# Reshaping a minibinder for 6-carboxy-5,6,7,8-tetrahydropterin synthase

The target is the bacterial enzyme 6-carboxy-5,6,7,8-tetrahydropterin synthase, and the design is a helical minibinder of 91 residues.

Target sequence: MENTMYELMVRSNFAAAHQLREIGGSCEQLHGHTWKVEVFLQGEELEEKGILMDFRKVRSIVKKRIDKLDHHYLNDVLEGMNPTTENLARYLFEKLQESICSEGAKLSKIRVWESDDACVSYEKPYLVSGISYLEKKKKKKKA

Starting binder: NIIDEAVRRLARELFREEAEEEEEEEESGETYEERDRRFLRRFRRIFRRAERRLRASGGVSEAEIERLRRQFQEFAAWMLRDRRRRRRRRQ

The two are predicted to dock like this:
């Protein structure tokens, strides 16, 4: 049986203020920053019209989440997490995973660019044939 | 620490008032230059209030206040660039 994998990516960006915390509670300077965000979905099966998921639908879902970050103070939005690029990527993955509902496509990766040449990815790769027992074991450890 | 709390308060206040003022600016006849000058006056007012509070606390040196001032001047410059970028997207 063939295992064909499609990957869909949409890109977005936003500008917001953030302040990183040091060990011991000190903070770096407040500054504004523009982030580029890449949202990846993976799937084996296409919908009836031959698409993995409509790009406009994906963009709309992503835009709704990104609008909660754009022009905001990220320290408040990320609910107490230090607003590093790593935590931003994880935050976006967790929030978008809840919003993206498709039978054939799953959110697989969020990539956040802090500059033109540096990024962080947070990912849970789509597993062929739905085998995900390793992910289920990891969830049990995170109590 | 007192300085970190002041930075957070200033950032929240600036973004809250920015949203309210942009709604008013859409209804006004002001030029973009006039709106930017009003933004800078608002920024200075908010920052002076924070300076007075920090001085009254007794725990913050003038050197630390000057460092905070420079930080917020750079942040104000960024906010102006962000305002100009957002105007282009709407148009």
């Amino acid at each position: 049986m063939e295992n064909t994998m499609y990957e869909l990516m949409v890109r977005s960006n936003f500008a917001a203020a953030h302040q990183l915390r040091e060990i011991g509670g000190s903070c770096e300077q407040l500054h504004g920053h523009t982030w580029k965000v890449e949202v990846f979905l993976q799937g084996e099966e296409l919908e009836e019209k031959g698409i993995l998921m409509d790009f406009r639908k994906v963009r709309s879902i992503v835009k709704k989440r990104i609008d909660k970050l754009d022009h905001h103070y990220l320290n408040d939005v990320l609910e107490g997490m230090n607003p590093t690029t790593e935590n931003l990527a994880r935050y976006l993955f967790e929030k978008l995973q809840e919003s993206i509902c498709s039978e054939g496509a799953k959110l697989s990766k969020i990539r956040v660019w802090e500059s033109d040449d540096a990024c962080v990815s947070y990912e849970k790769p789509y597993l062929v044939s739905g085998i995900s027992y390793l992910e289920k074991k990891k969830k049990k450890k995170k109590a | 620490n007192i300085i970190d709390e002041a930075v957070r308060r200033l950032a929240r206040e600036l973004f809250r008032e920015e949203a309210e003022e942009e709604e008013e600016e859409e209804e006004s006849g002001e030029t973009y230059e006039e709106r930017d000058r009003r933004f800078l006056r608002r920024f200075r007012r908010i920052f002076r209030r924070a300076e007075r509070r920090l001085r009254a606390s007794g725990g913050v040196s003038e050197a630390e206040i000057e460092r905070l001032r420079r930080q917020f001047q750079e942040f104000a410059a960024w906010m102006l660039r962000d305002r100009r970028r957002r105007r282009r997207r709407r148009q």

The site on the target combines strand residues, including Ala15 to Ala17 and His31 to Thr34, with loops carrying Gln19, Leu30 and Asp70 to Tyr73, plus Asp76 on a helix. The binder faces it with helices 1 and 3.

All structures and binding effects here are computed with a structure prediction model, and none is measured. Each variant is made from the running best and compared with it, beginning with the starting binder.

## Asp4Met and Phe75Trp

Binder Asp4 rests against target Cys27, while binder Phe75 covers target Ala17, Leu30 and His31. What is the net effect of putting methionine and tryptophan in their places?

Prediction: A net loss in binding. The model cannot place this variant reliably. Tryptophan may be too bulky here, though either substitution could be responsible.

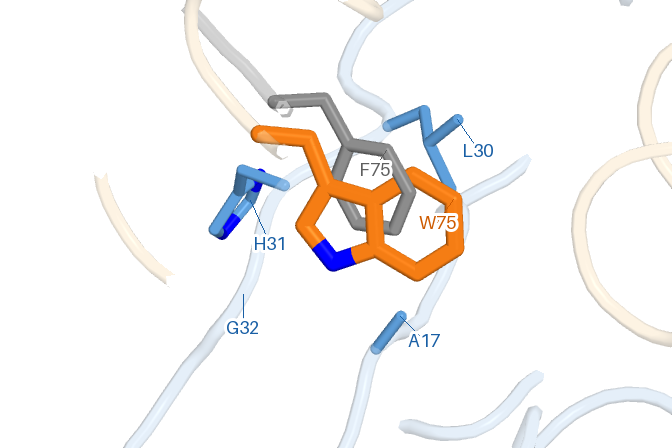
Phe75Trp, with the old side chain in gray, the new one in orange, and target Ala17, Leu30, His31 and Gly32 in blue. In every panel, a dashed line is a polar contact in that particular model; the text follows the consensus of the predictions, so the two can differ.

## Arg8Leu and Arg12Ser

On helix 1, Arg8 touches target Tyr73 and lies near the like-charged target Arg21. Binder Arg12 forms a salt bridge with target Asp76. What is the effect of replacing both?

Prediction: Negative. No convincing bound arrangement emerges. Losing the salt bridge may outweigh any relief from charge repulsion.

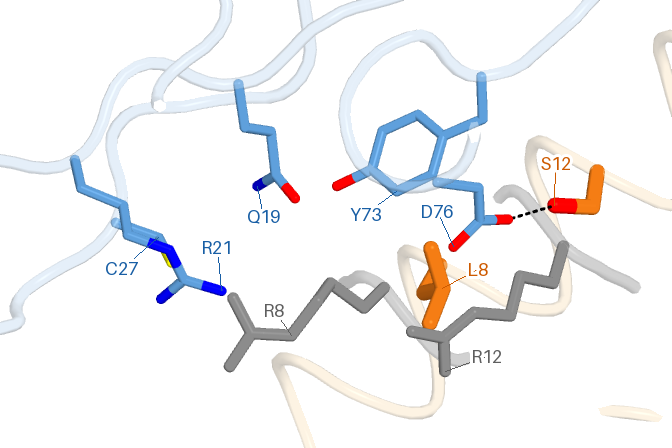
Arg8Leu and Arg12Ser with target Arg21, Tyr73 and Asp76.

## Glu18Lys and Phe72Trp

Binder Glu18 leans on target His71, and binder Phe72 on target Leu30. Does a variant that reverses the charge and enlarges the ring bind better or worse?

Prediction: About the same, so it is not kept. Lys18 still meets target His71, but Trp72 has no stable partner. Binder Arg86 gains a salt bridge to target Asp70 while binder Gln71 loses its hydrogen bond to the target's Leu30 backbone, changes that may cancel.

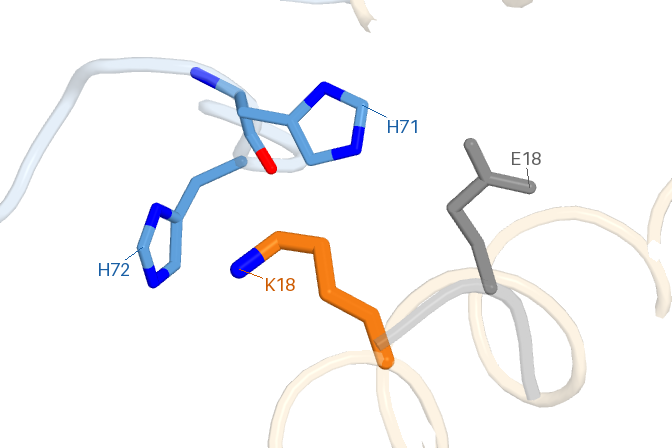
Glu18Lys beside target His71 and His72.

## Glu18His and Phe72Ile

The same binder positions, facing target His71 and Leu30, now receive histidine and isoleucine. Is binding lower or higher?

Prediction: Essentially the same, and the running best stands. His18 hydrogen-bonds to target His71, and binder Arg86 again pairs with target Asp70. Ile72 only grazes target Leu30, so weaker packing may offset the polar gains.

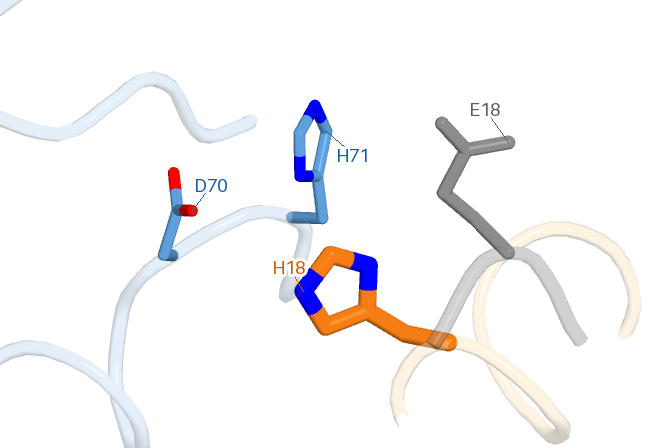
Glu18His near target Asp70 and His71, with the old binder overlaid on the new pose.

## Asp4Glu

Binder Asp4, next to target Cys27, grows by one carbon and keeps its charge. What is the net effect on binding?

Prediction: No net effect, so Asp4 stays. Glu4 keeps the contact and reaches target Arg21 for a salt bridge. Such pairs often add little when water competes for both charges, which may apply here.

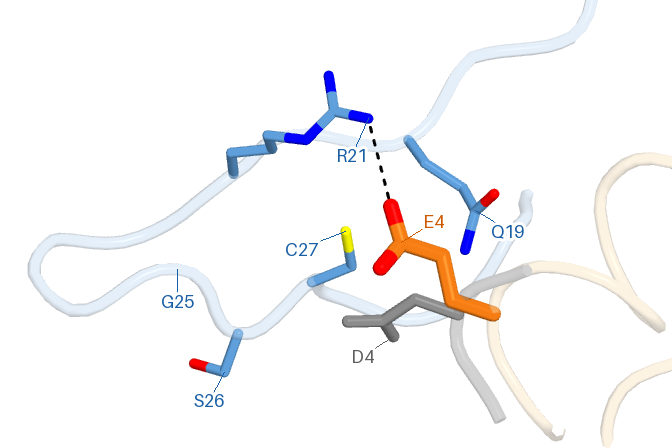
Asp4Glu with target Gln19, Arg21 and Cys27.

## Asp4Glu and Arg85His

Asp4Glu, beside target Cys27, is now paired with a change to Arg85 on helix 3, which brushes target Ala15 and Thr34. What is the effect?

Prediction: Neutral, and neither is adopted. Glu4 touches target Cys27 without the salt bridge, and His85 makes no lasting contact. Both positions seem peripheral in this design.

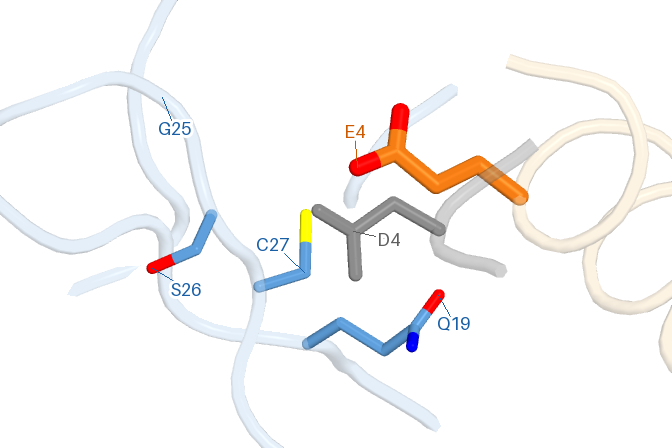
Asp4Glu with target Gln19, Gly25, Ser26 and Cys27.

## Asp4Leu and Arg85Gln

This variant removes the charges from binder Asp4, against target Cys27, and binder Arg85, near target Ala15 and Thr34. Does it bind better or worse?

Prediction: Neither, leaving the starting binder in place. Leu4 skims target Gln19 and Tyr73, and Gln85 finds no steady partner. Binder Arg8 gains a salt bridge to target Asp76 while binder Ala11 loses target Leu30, perhaps an even trade.

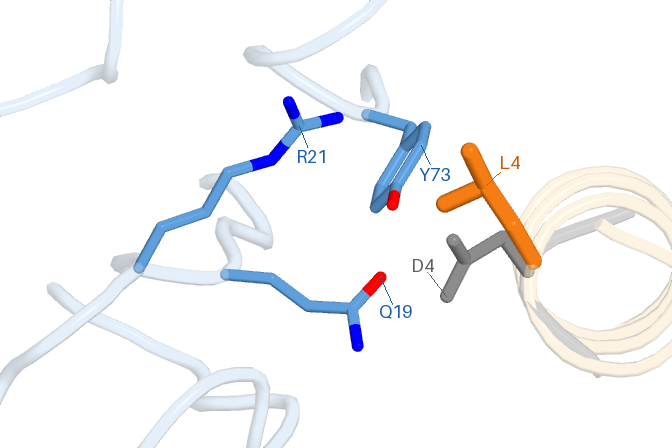
Asp4Leu near target Gln19, Arg21 and Tyr73, with the old binder overlaid on the new pose.

## Glu22Gln and Trp78Phe

Glu22 on helix 1 has no stable target contact. Trp78 on helix 3 lies over target Ala15, Ala16 and Gly32. Is binding lower or higher with a neutral amide and a smaller ring?

Prediction: Higher, and both substitutions enter the running best. Phe78 sits on target Ala15, Gly32 and His33, Gln22 just reaches target His71, and binder Arg86 gains a salt bridge to target Asp70. The smaller ring may fit these strands more neatly, but its contribution is not isolated.

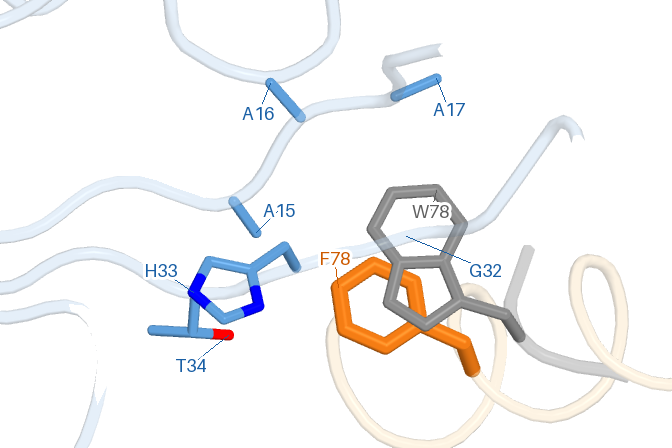
Trp78Phe against target Ala15, Ala16, Gly32 and His33.

## Val7Ile and Ala19Arg

On helix 1, Val7 contacts target Gln19 and Leu30, while Ala19 has no consistent partner. What is the net effect of enlarging both?

Prediction: A large net gain in binding, and both are carried forward. Ile7 keeps the same neighbors. Arg19 lies along target His71 and His72 and hydrogen-bonds to the His71 backbone, while binder Phe15 picks up target Ala16. Arginine's reach is a plausible explanation, though isoleucine may also help.

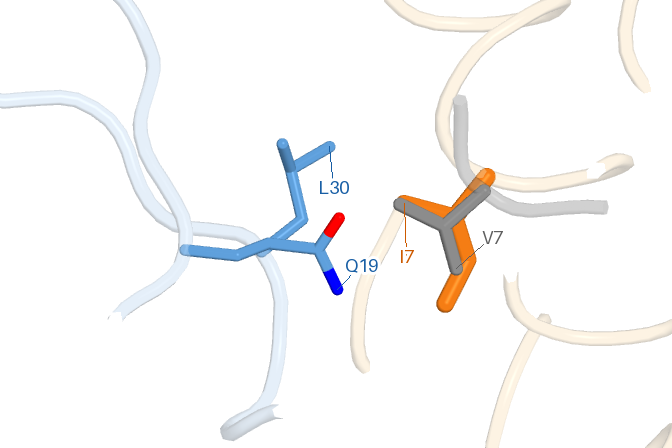
Val7Ile with target Gln19 and Leu30.

## Phe15Tyr and Phe78Trp

Binder Phe15 nestles among target Ala16, Ala17, His71 and His72. Binder Phe78 covers target Ala15, Gly32 and His33. What is the effect of adding a hydroxyl to the first and restoring tryptophan at the second?

Prediction: Negative. Both rings keep their neighbors, but binder Arg89 loses a hydrogen bond to target Asn13. The extra bulk may shift the end of helix 3.

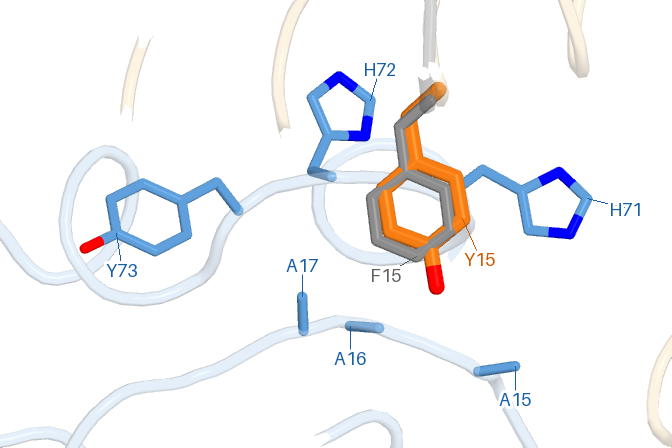
Phe15Tyr among target Ala16, Ala17, His71 and His72.

## Phe78Tyr

The only change is a hydroxyl on binder Phe78, the ring over target Ala15, Gly32 and His33. Does this variant bind better or worse?

Prediction: Far worse; binding drops sharply. Tyr78 retains the packing and adds hydrogen bonds to target Thr34 and the backbone of target His33 and Thr34, so the contacts do not explain the drop. One possibility is that stripping water from the hydroxyl costs more than those bonds repay.

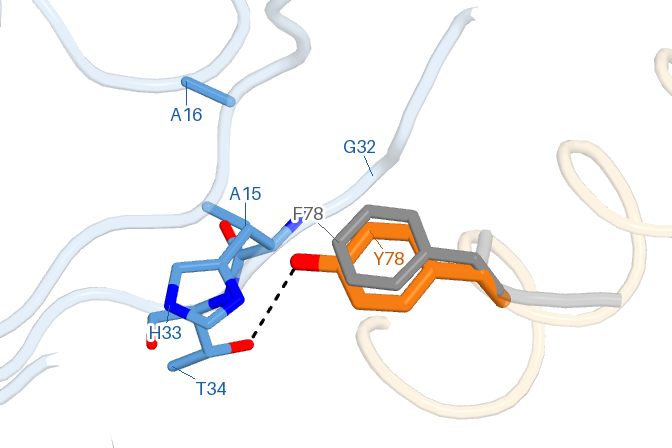
Phe78Tyr with target Ala15, Gly32, His33 and Thr34.

## Arg19Lys and Glu74Arg

Binder Arg19 engages target His71 and His72, whereas Glu74 on helix 3 has no steady contact. Is binding lower or higher with lysine at 19 and arginine at 74?

Prediction: Lower. Lys19 loses hold of the histidines, and Arg74 merely grazes target Gln29. This suggests that positive charge alone cannot replace arginine's flat, hydrogen-bonding tip, although position 74 may share the blame.

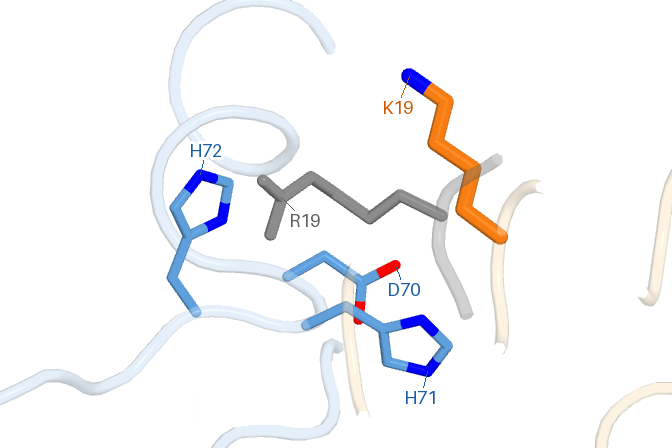
Arg19Lys near target Asp70, His71 and His72.

## Phe75Lys and Phe78Val

Binder Phe75 spans target Ala17, Leu30, His31 and Gly32, and binder Phe78 covers the adjoining strand surface. What is the net effect of exchanging these rings for lysine and valine?

Prediction: A large net loss in binding. The binder has no dependable placement, probably because a charged chain and a short branched one cannot reproduce the broad nonpolar contact.

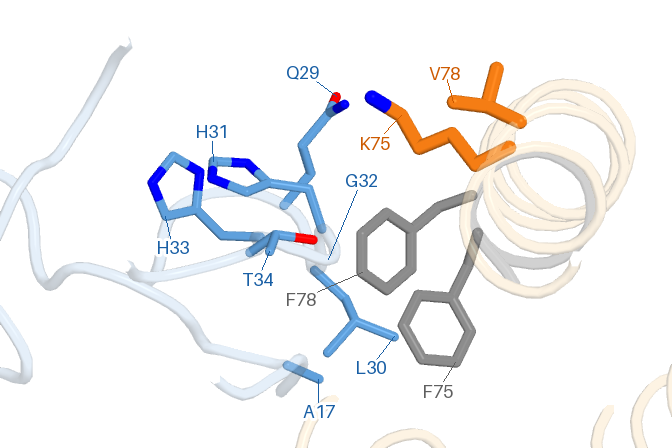
Phe75Lys and Phe78Val overlaid on the earlier pose, with target Ala17 and Gln29 to Thr34.

## Arg19Ser and Arg86Thr

Both binder arginines hydrogen-bond to target His71, and Arg86 also pairs with target Asp70. What is the effect of shortening them?

Prediction: Strongly negative. The model settles on no trustworthy complex. Serine and threonine are likely too short to reach this loop, and neither complements the aspartate's charge.

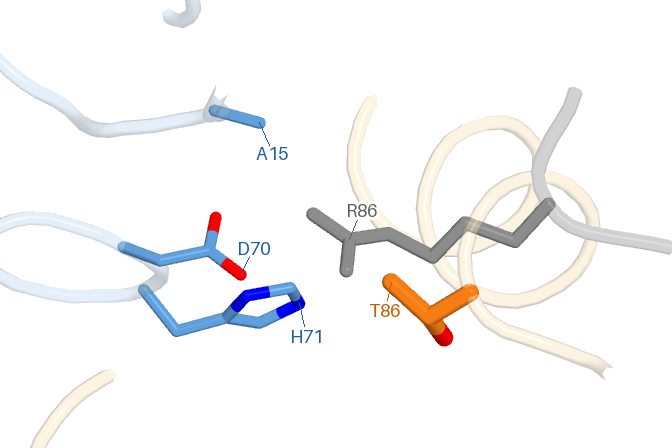
Arg86Thr with target Ala15, Asp70 and His71.

## Glu27Gly and Glu62Asp

Glu27 sits in a binder loop and Glu62 on helix 3, neither in regular contact with the target. Does the variant with glycine and aspartate bind better or worse?

Prediction: About the same, so both glutamates stay. The replacements also remain off the interface, which probably explains the indifference.

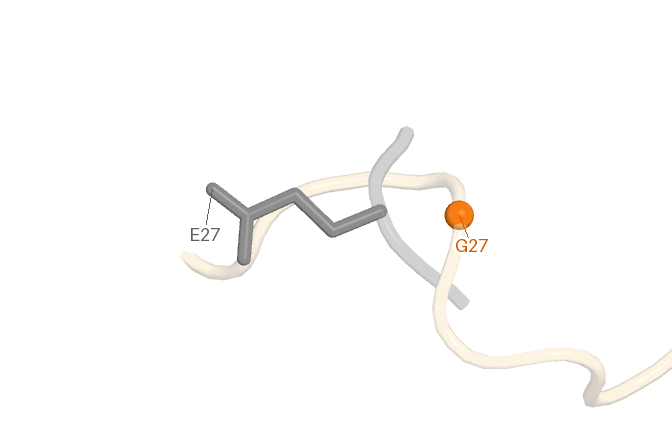
Glu27Gly, with no target residue close enough to draw.

## Glu18Lys and Arg85Tyr

Binder Glu18 touches target His71, and in the running best Arg85 hydrogen-bonds to target Asn13. Is binding lower or higher after these substitutions?

Prediction: Much lower. Lys18 keeps its contact, but Tyr85 disengages. Binder Arg19 and Arg86 stop packing against target His71, and Arg86 loses its hydrogen bond there, although binder Arg12 gains contact with target Asp76.

Glu18Lys was part of a neutral variant before Arg19 arrived, so crowded positive charges may now matter. The loss of Arg85 is another candidate.

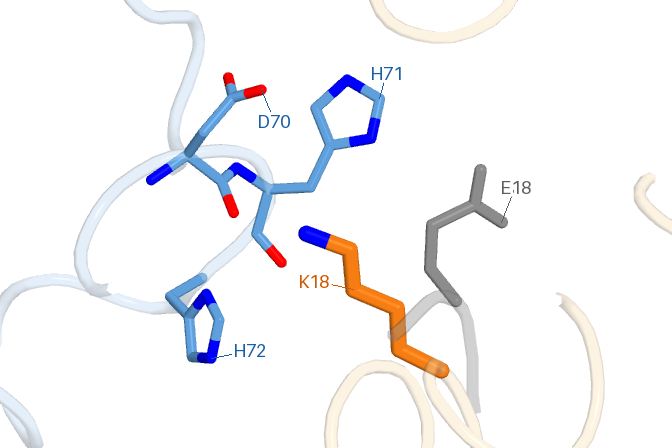
Glu18Lys near target Asp70, His71 and His72, with the old binder overlaid on the new pose.

## Asp4Glu and Phe75Arg

Binder Asp4 now lacks a stable contact, while binder Phe75 rests on target Ala17 and Leu30 to Gly32. What is the net effect of glutamate and arginine here?

Prediction: A large net loss in binding, with no reliable docking. Asp4Glu alone was neutral earlier, so the likelier cause is placing a charge on a largely nonpolar patch.

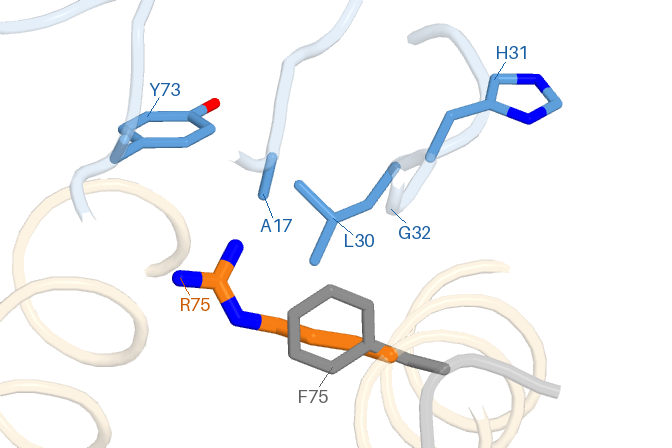
Phe75Arg with target Ala17, Leu30, His31 and Gly32.

## Phe15Asn and Phe78Met

Binder Phe15 bridges target Ala16 and Ala17 to the His71 loop, and binder Phe78 lies on the target's strands. What is the effect of substituting asparagine and methionine?

Prediction: Strongly negative. The binder's position becomes uncertain. A small polar group and a flexible chain presumably pack less well than two rigid rings.

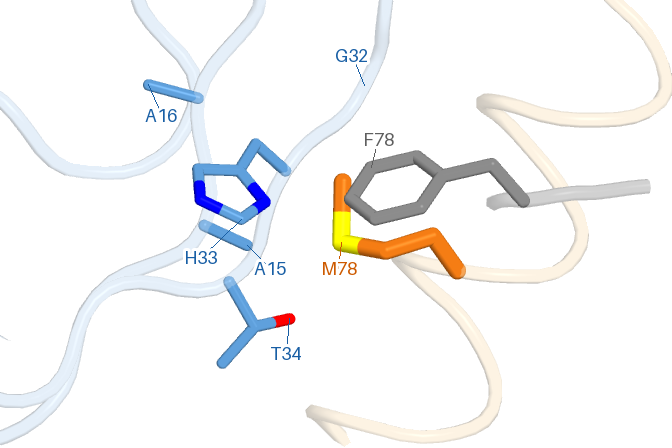
Phe78Met with target Ala15, Gly32 and His33.

## Phe15Trp

Binder Phe15, against target Ala16, Ala17, His71 and His72, becomes the larger tryptophan. Does this variant bind better or worse?

Prediction: Better; binding improves, and Trp15 is kept. It preserves those contacts and adds a hydrogen bond to the target's His72 backbone. The indole probably suits this spot by combining a broad face with an NH donor.

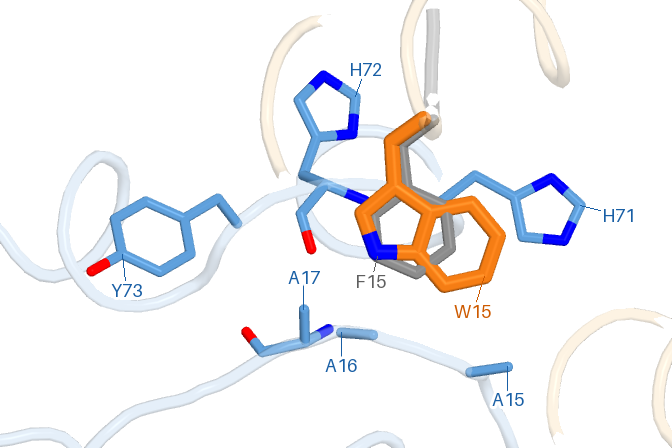
Phe15Trp among target Ala16, Ala17, His71 and His72.

## The final design

The overall best carries Val7Ile, Phe15Trp, Ala19Arg, Glu22Gln and Trp78Phe. It is predicted to bind far better than the starting binder, with a confidently modelled interface.

Final sequence: NIIDEAIRRLARELWREEREEQEEEEESGETYEERDRRFLRRFRRIFRRAERRLRASGGVSEAEIERLRRQFQEFAAFMLRDRRRRRRRRQ

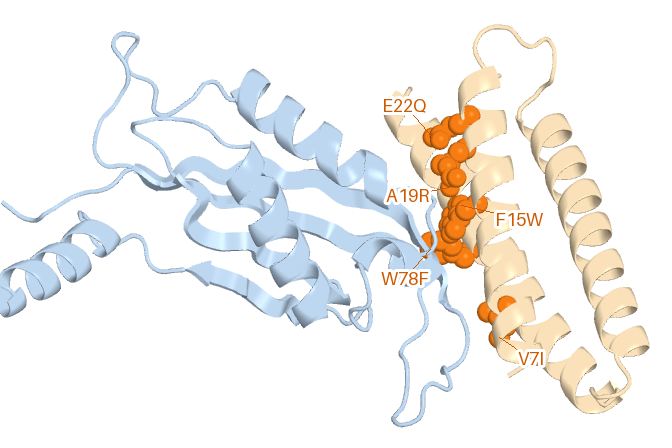
The final complex, with the target in pale blue, the binder in pale orange, and side chains that differ from the start as orange spheres.

## What this target wants from a binder

The predictions favor an aromatic core at binder positions 15, 75 and 78, laid over the target's alanines, Gly32 and nearby histidines. Tryptophan is preferred at 15, the only gain traced to a single substitution. Phenylalanine is the best supported choice at 75 and 78. Alongside, binder Ile7, Ala11 and Phe72 give target Leu30 nonpolar company.

Around that core, the predictions favor long polar side chains. Binder Arg19 and Arg86 hold the target's Asp70 to His72 loop, where binder Gln22 and Asp82 also hydrogen-bond to His71. Binder Arg12 pairs with target Asp76, and binder Arg85 and Arg89 reach target Asn13.

The modelled losses argue against tyrosine at 78, positive charge at 75, removing the core rings, or shortening the anchoring arginines, though most of that evidence comes from paired substitutions. Changes at binder positions 4, 27 and 62 show no predicted benefit. Nor is an extra polar contact enough: Glu4 adds a salt bridge to no effect, and Tyr78 adds hydrogen bonds while predicted binding falls steeply.